Engineer: The target is holo-[acyl-carrier-protein] synthase from Nocardiaceae. Target sequence: MTVRRGNVATPRIGCDVVTVADVARSIDLFGDRYLRRIFTPHELSVCTGAARTQRLAARFAAKEAVMKVLRPRDEAIPWRSIEIRREPWGGCSVQLDGNAAARASDEQLTDFQVSLSHEPEYALATVAATRTAVTEREQA
The binder is a 72-residue minibinder. Starting sequence: MKKTKAQKHREYYKNFGKYQLKAQRMVEEFKKINSDPEKIELVAERAFELNMNPDVSFEEAIEEVDEFIKNL
How does the starting design sit?

Analyst: Two binder helices and the loop after them lie on the target. On helix 1, Y13 and F16 meet a greasy patch that includes the target's M67, W79 and F60, with H9 nearby on A76. Further along, Q20 and Q24 hydrogen-bond around the target's D22, R25 and S26, while A23 and V27 rest on F30. On helix 2, F48 covers F30, R33, Y34 and R37, and E41 and E49 form salt bridges with R33 and R37. In the loop, M52's backbone hydrogen-bonds to R37. Every statement here about structure or binding comes from computed models, not from measurement.

Engineer: The first candidate is Q20E, in helix 1. Q20 hydrogen-bonds to the target's S26 and Y34 and lies against both. What is the binding consequence?

Analyst: Decline, and the predicted drop is large, so Q20 stays. E20 keeps Y34 but loses S26, while E45 of the binder moves onto R33. The likely problem is that glutamate brings a negative charge where a neutral polar group had served both partners.

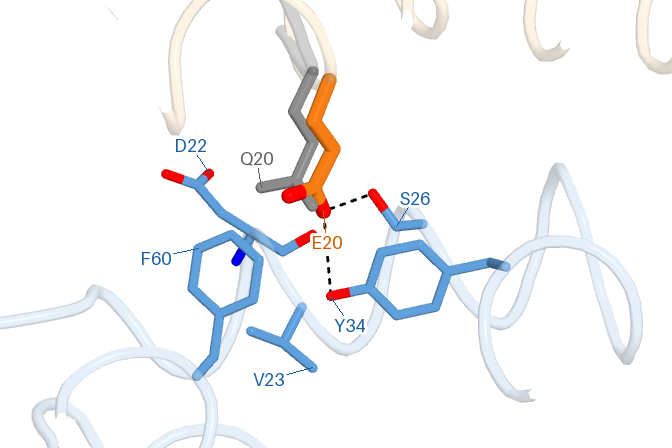
Close-up of Q20E, with the old side chain in gray, the new one in orange and target residues including D22, S26 and Y34 in blue. Each close-up shows one of several predicted models, with close polar atoms joined by dashes; the text counts only contacts that most of the models share.

Engineer: Next is E28L, further along helix 1, where E28 lies against the target's L29. Which binds more tightly, this candidate or the current lead?

Analyst: The current lead, by a wide margin in the predictions, so E28 is kept. With L28 the model settles on no trustworthy arrangement, so there are no new contacts to read. Leucine beside leucine sounds favorable, and the contacts don't explain why it fails here.

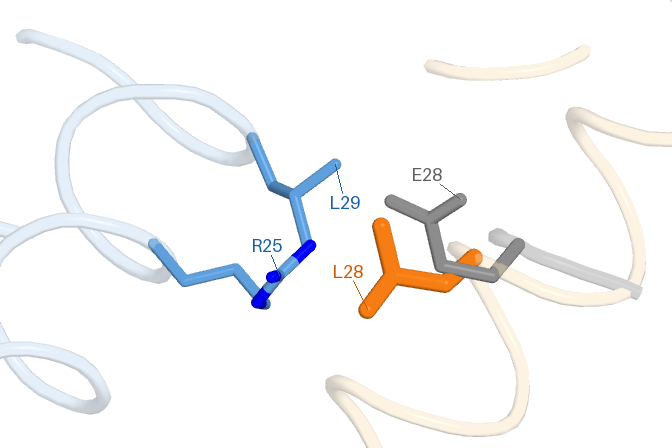
Close-up of E28L, with the target's R25 and L29.

Engineer: Now F48E, in helix 2. F48 spreads over the target's F30, R33, Y34 and R37. Does the change strengthen or weaken the grip?

Analyst: It is predicted to weaken it severely, and F48 remains. Again the model offers no reliable pose. Glutamate could in principle pair with the arginines, but it gives up the large greasy surface facing F30 and Y34, which is probably the greater loss.

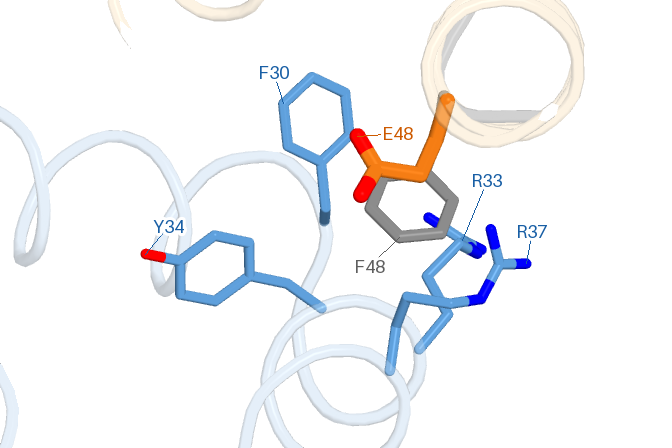
Close-up of F48E, with the variant laid onto the earlier design's pose, near the target's F30, R33, Y34 and R37.

Engineer: The next candidate is E45M, one helical turn before F48. E45 only grazes the target's R33. What outcome should I anticipate?

Analyst: A steep decline, according to the predictions, so E45 stays. M45 actually lies more fully against R33, but the whole binder shifts in the model, which makes a single cause hard to isolate. One plausible factor is the loss of a negative charge near an arginine.

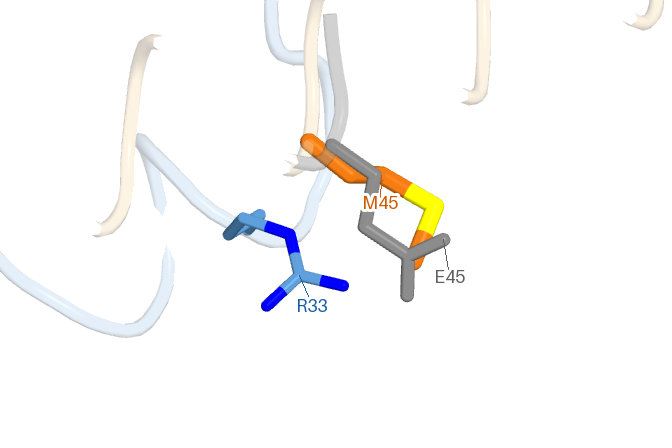
Close-up of E45M, with the target's R33.

Engineer: Back in helix 1, consider F16Y. F16 sits against the target's F60 and W79. A verdict on the consequence?

Analyst: Decline: the candidate is predicted to bind less well, and F16 is retained. Y16 still meets W79 but exchanges F60 for E64. Elsewhere, V27 reaches L29 and E45 reaches R33, without rescuing the result. The added hydroxyl probably suits this greasy spot poorly.

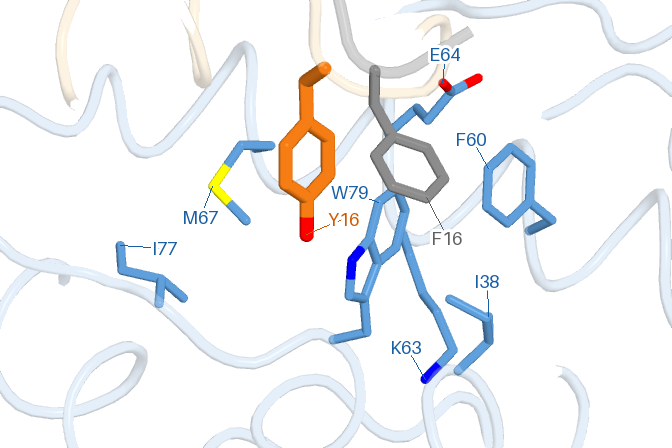
Close-up of F16Y, with target residues including F60, E64 and W79.

Engineer: Then L21R, also in helix 1. L21 barely reaches the target's D22 and R25. Which comes out ahead, the candidate or the current lead?

Analyst: The candidate is predicted to bind more tightly, so L21R is carried forward and becomes part of the current lead. R21 now lies against D22 and forms a salt bridge with it. Opposite charges may help, though removing a little-used greasy side chain could matter too, and this comparison cannot separate the two.

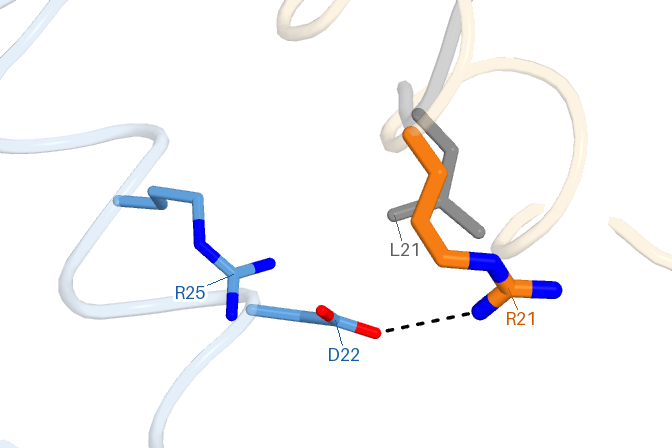
Close-up of L21R, with the target's D22 and R25.

Engineer: Staying there, R21Y replaces the arginine that pairs with the target's D22. Is the grip stronger or weaker?

Analyst: Much weaker, by prediction, so R21 stays. Y21 finds no lasting contact with the target. F16 picks up E64 and Q24 picks up F30, but neither makes up for the change. A bulky aromatic ring with nothing to rest on is a likely liability here.

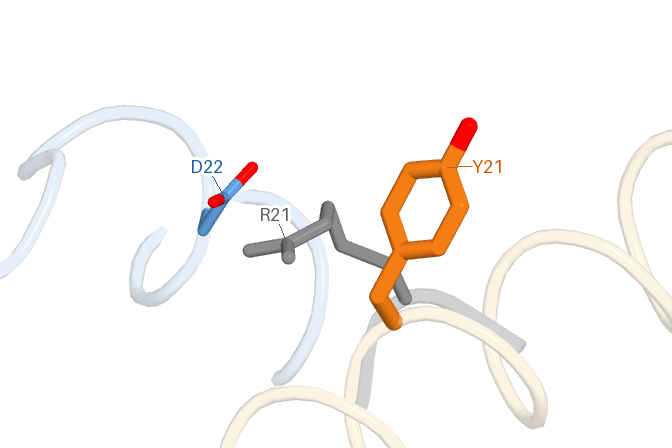
Close-up of R21Y, with the target's D22.

Engineer: F16 again, this time F16K. The phenylalanine still rests on the target's F60 and W79. What would you expect?

Analyst: A large predicted decline, and F16 is kept. K16 forms a salt bridge with E64 and still touches W79, but F60 is lost and Y13 also lets go of W79. Q24 gains F30. The new charge pair probably cannot repay placing a charged side chain among greasy neighbors.

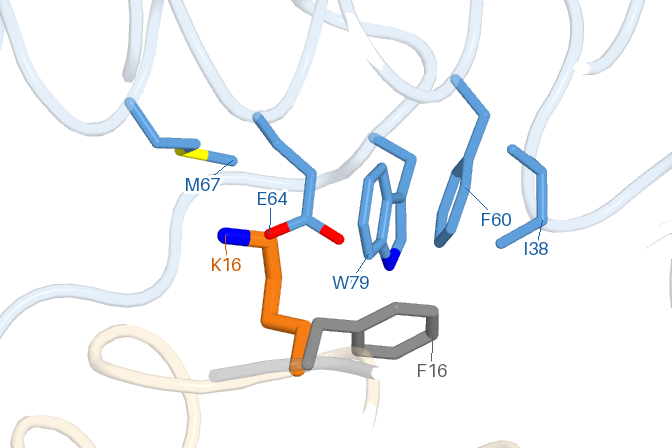
Close-up of F16K, with target residues including F60, E64 and W79.

Engineer: And F16L at the same place, again giving up the ring that touches F60 and W79?

Analyst: None: the predictions show no real difference, and the current lead keeps F16. L16 lies against E64 and W79, and its backbone hydrogen-bonds to E64, as does that of G17. Q20 moves onto F60. Leucine is still greasy, which may be why it is tolerated without the ring.

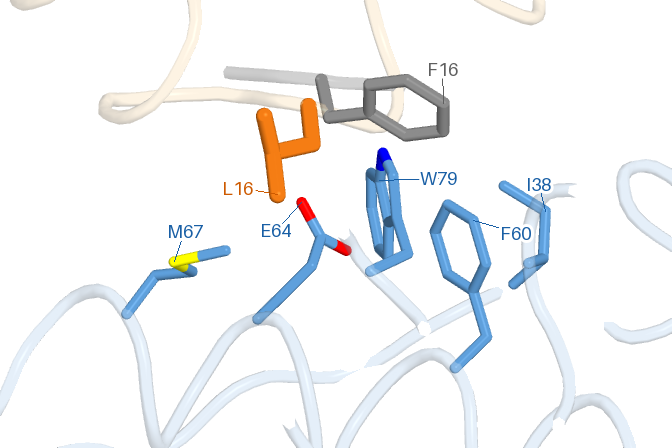
Close-up of F16L, with target residues including F60, E64 and W79.

Engineer: Its neighbor comes next: G17A. G17 only skims the target's E64. Which of the two binds better?

Analyst: Neither; they look equivalent in the predictions, and G17 stays. A17 skims E64 just as lightly, while M52 comes to rest on I38. One extra methyl group at a position with so little contact has little to change.

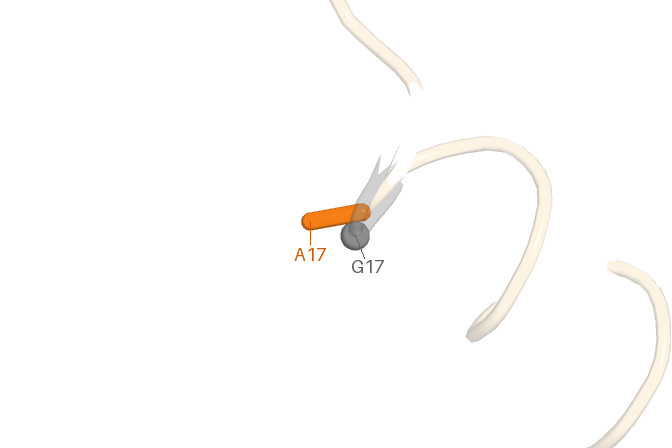
Close-up of G17A, where no target residue is close enough to be drawn.

Engineer: In the loop after helix 2, the candidate is M52F. M52 holds the target's R37 through a backbone hydrogen bond. Does the change strengthen or weaken the grip?

Analyst: It is predicted to strengthen it, so M52F joins L21R in the current lead. F52 keeps the backbone bond to R37 and adds side-chain contact with F30, Y34 and I38. A larger aromatic side chain probably makes better use of that greasy surface.

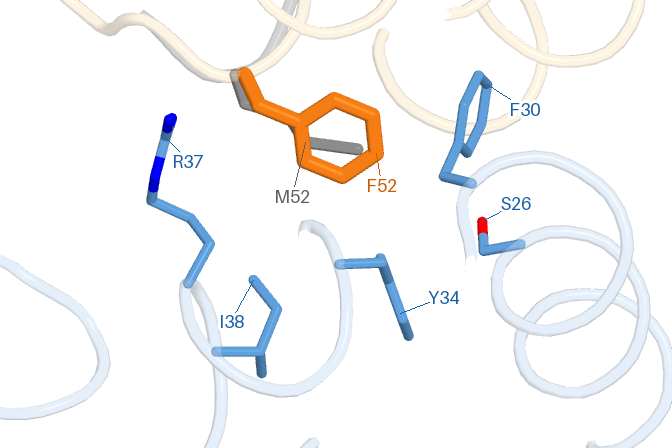
Close-up of M52F, with target residues including F30, Y34, R37 and I38.

Engineer: Now Y13F, in helix 1. Y13 lies against the target's M67, P72, I77 and W79, and its side chain hydrogen-bonds to the backbone of I77. What outcome do you anticipate?

Analyst: Essentially no change is predicted, and Y13 remains. F13 keeps M67, I77 and W79, trades P72 for A76, and gives up the hydrogen bond. H9 also loses its bond to the backbone of E75. The retained aromatic ring probably does most of the work.

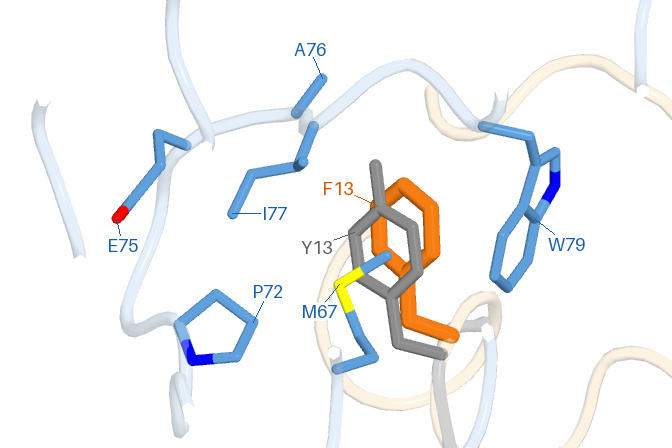
Close-up of Y13F, with target residues including M67, P72, I77 and W79.

Engineer: E45D is next. In the current lead, E45 forms a salt bridge with the target's R33. The consequence?

Analyst: None, as far as the predictions can tell, so E45 stays. D45 makes the same salt bridge. The shorter side chain keeps the negative charge, which is probably what counts opposite an arginine.

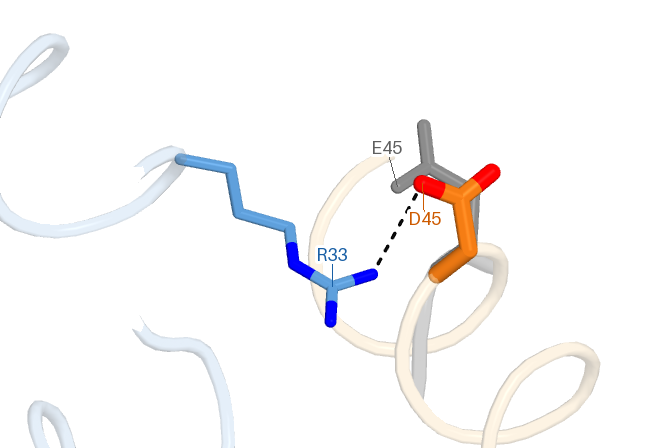
Close-up of E45D, with the target's R33.

Engineer: R10K, near the start of helix 1, changes a residue that only brushes the target's P72 and R73. Which binds more tightly?

Analyst: Neither, by prediction, and R10 is kept. K10 has no lasting contact, though Y13 gains A76. The positive charge is conserved, and there was little contact to lose.

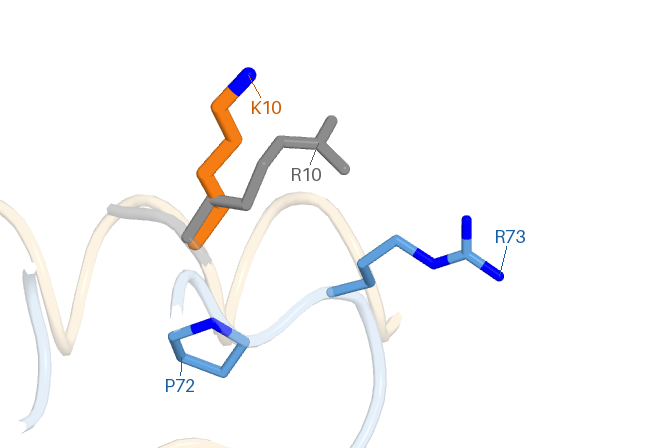
Close-up of R10K, with the target's P72 and R73.

Engineer: Earlier still in helix 1, A6Y. A6 rests on the target's D74. Stronger or weaker?

Analyst: Neither; the predicted grip is essentially unchanged, and A6 stays. Y6 touches R73 as well as D74. On helix 2, E49 gains a salt bridge with R37 while E45 loses its own with R33. Extra contact at this edge seems to be worth little.

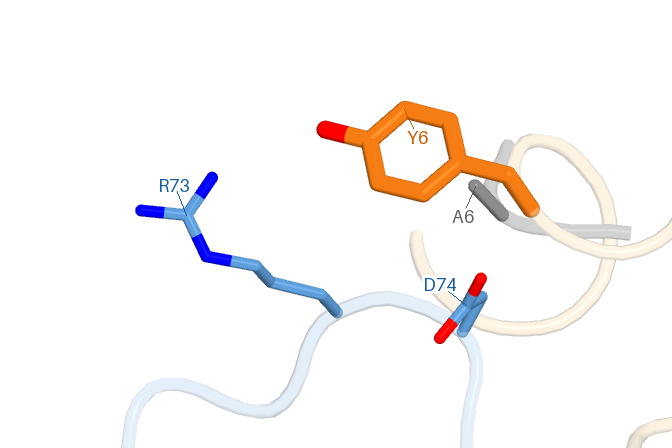
Close-up of A6Y, with the target's R73 and D74.

Engineer: Back to position 21 with R21T, which removes the arginine paired with the target's D22. What should I expect?

Analyst: Essentially no change, the predictions say, and R21 remains. T21 touches nothing steadily, and both H9's bond to the E75 backbone and E45's salt bridge with R33 disappear. Y13 gains A76. So the D22 salt bridge does not look essential; a modest polar side chain may simply be comfortable here.

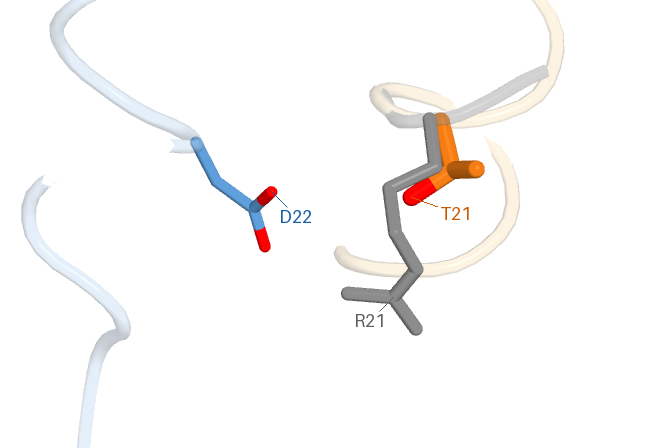
Close-up of R21T, with the target's D22.

Engineer: A6E puts a negative charge where alanine rests on the target's D74. One word?

Analyst: None: the predicted binding is about the same, and A6 is kept. E6 still lies against D74, with two like charges close together. That would normally be unfavorable, but at this position any cost appears small.

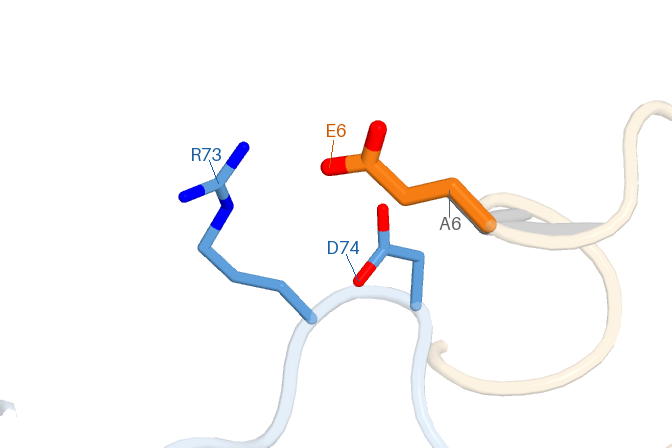
Close-up of A6E, with the target's R73 and D74.

Engineer: K31R, toward the end of helix 1, alters a residue that just grazes the target's L29. Does it beat the current lead?

Analyst: Neither is predicted to be better, so K31 stays. R31 grazes D28 as well as L29, and H9 loses its bond to the E75 backbone. One positive side chain replaces another where contact is slight, so little difference is expected.

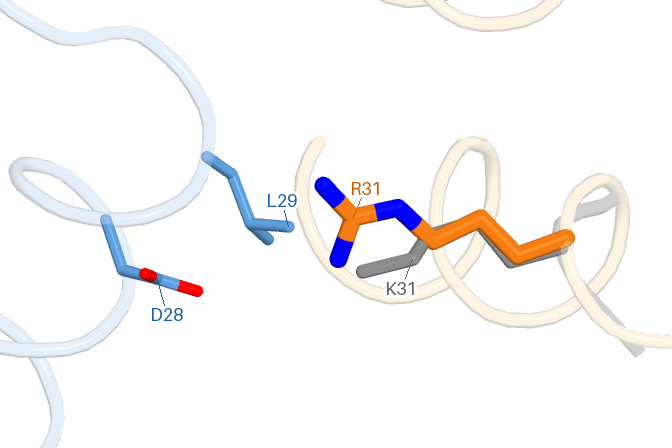
Close-up of K31R, with the target's D28 and L29.

Engineer: Which design stands at the end, and how does it compare with the start?

Analyst: The starting design with two changes, L21R and M52F. It is predicted to bind far better than the start, with a confidently modelled interface. Final sequence: MKKTKAQKHREYYKNFGKYQRKAQRMVEEFKKINSDPEKIELVAERAFELNFNPDVSFEEAIEEVDEFIKNL

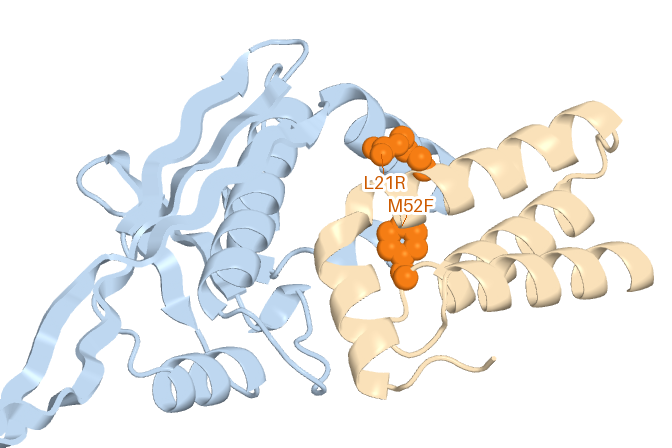
The whole final complex, with the target in pale blue, the binder in pale orange and the side chains that differ from the start as orange spheres.

Engineer: So what does this target want from a binder?

Analyst: The predictions favor greasy side chains over its greasy patches. Position 16, facing F60 and W79, accepts phenylalanine or leucine but not tyrosine or lysine. Position 13 wants an aromatic ring, and the hydroxyl looks optional. Position 48 needs its phenylalanine rather than a glutamate, and phenylalanine at 52 improves on methionine by covering F30, Y34 and I38.

Engineer: And the polar positions?

Analyst: Keep glutamine at 20, where it serves S26 and Y34; glutamate is predicted to be much worse. Keep an acid at 45, near R33: aspartate matches glutamate, while methionine fails, though the shifted pose leaves the reason uncertain. At 21, arginine beats leucine and threonine equals arginine, so the salt bridge with D22 is not clearly the source of the gain; tyrosine is the one to avoid. Glutamate at 28 should also stay, for reasons the contacts don't reveal.

Engineer: Where is there freedom?

Analyst: Positions 6, 10, 17 and 31 tolerated the changes tried, so they offer room to adjust other properties but little expected gain in binding. The main things to avoid are charge in the greasy contacts at 16 and 48, and judging a change by its contact count alone: K16 gained a salt bridge and still fared far worse.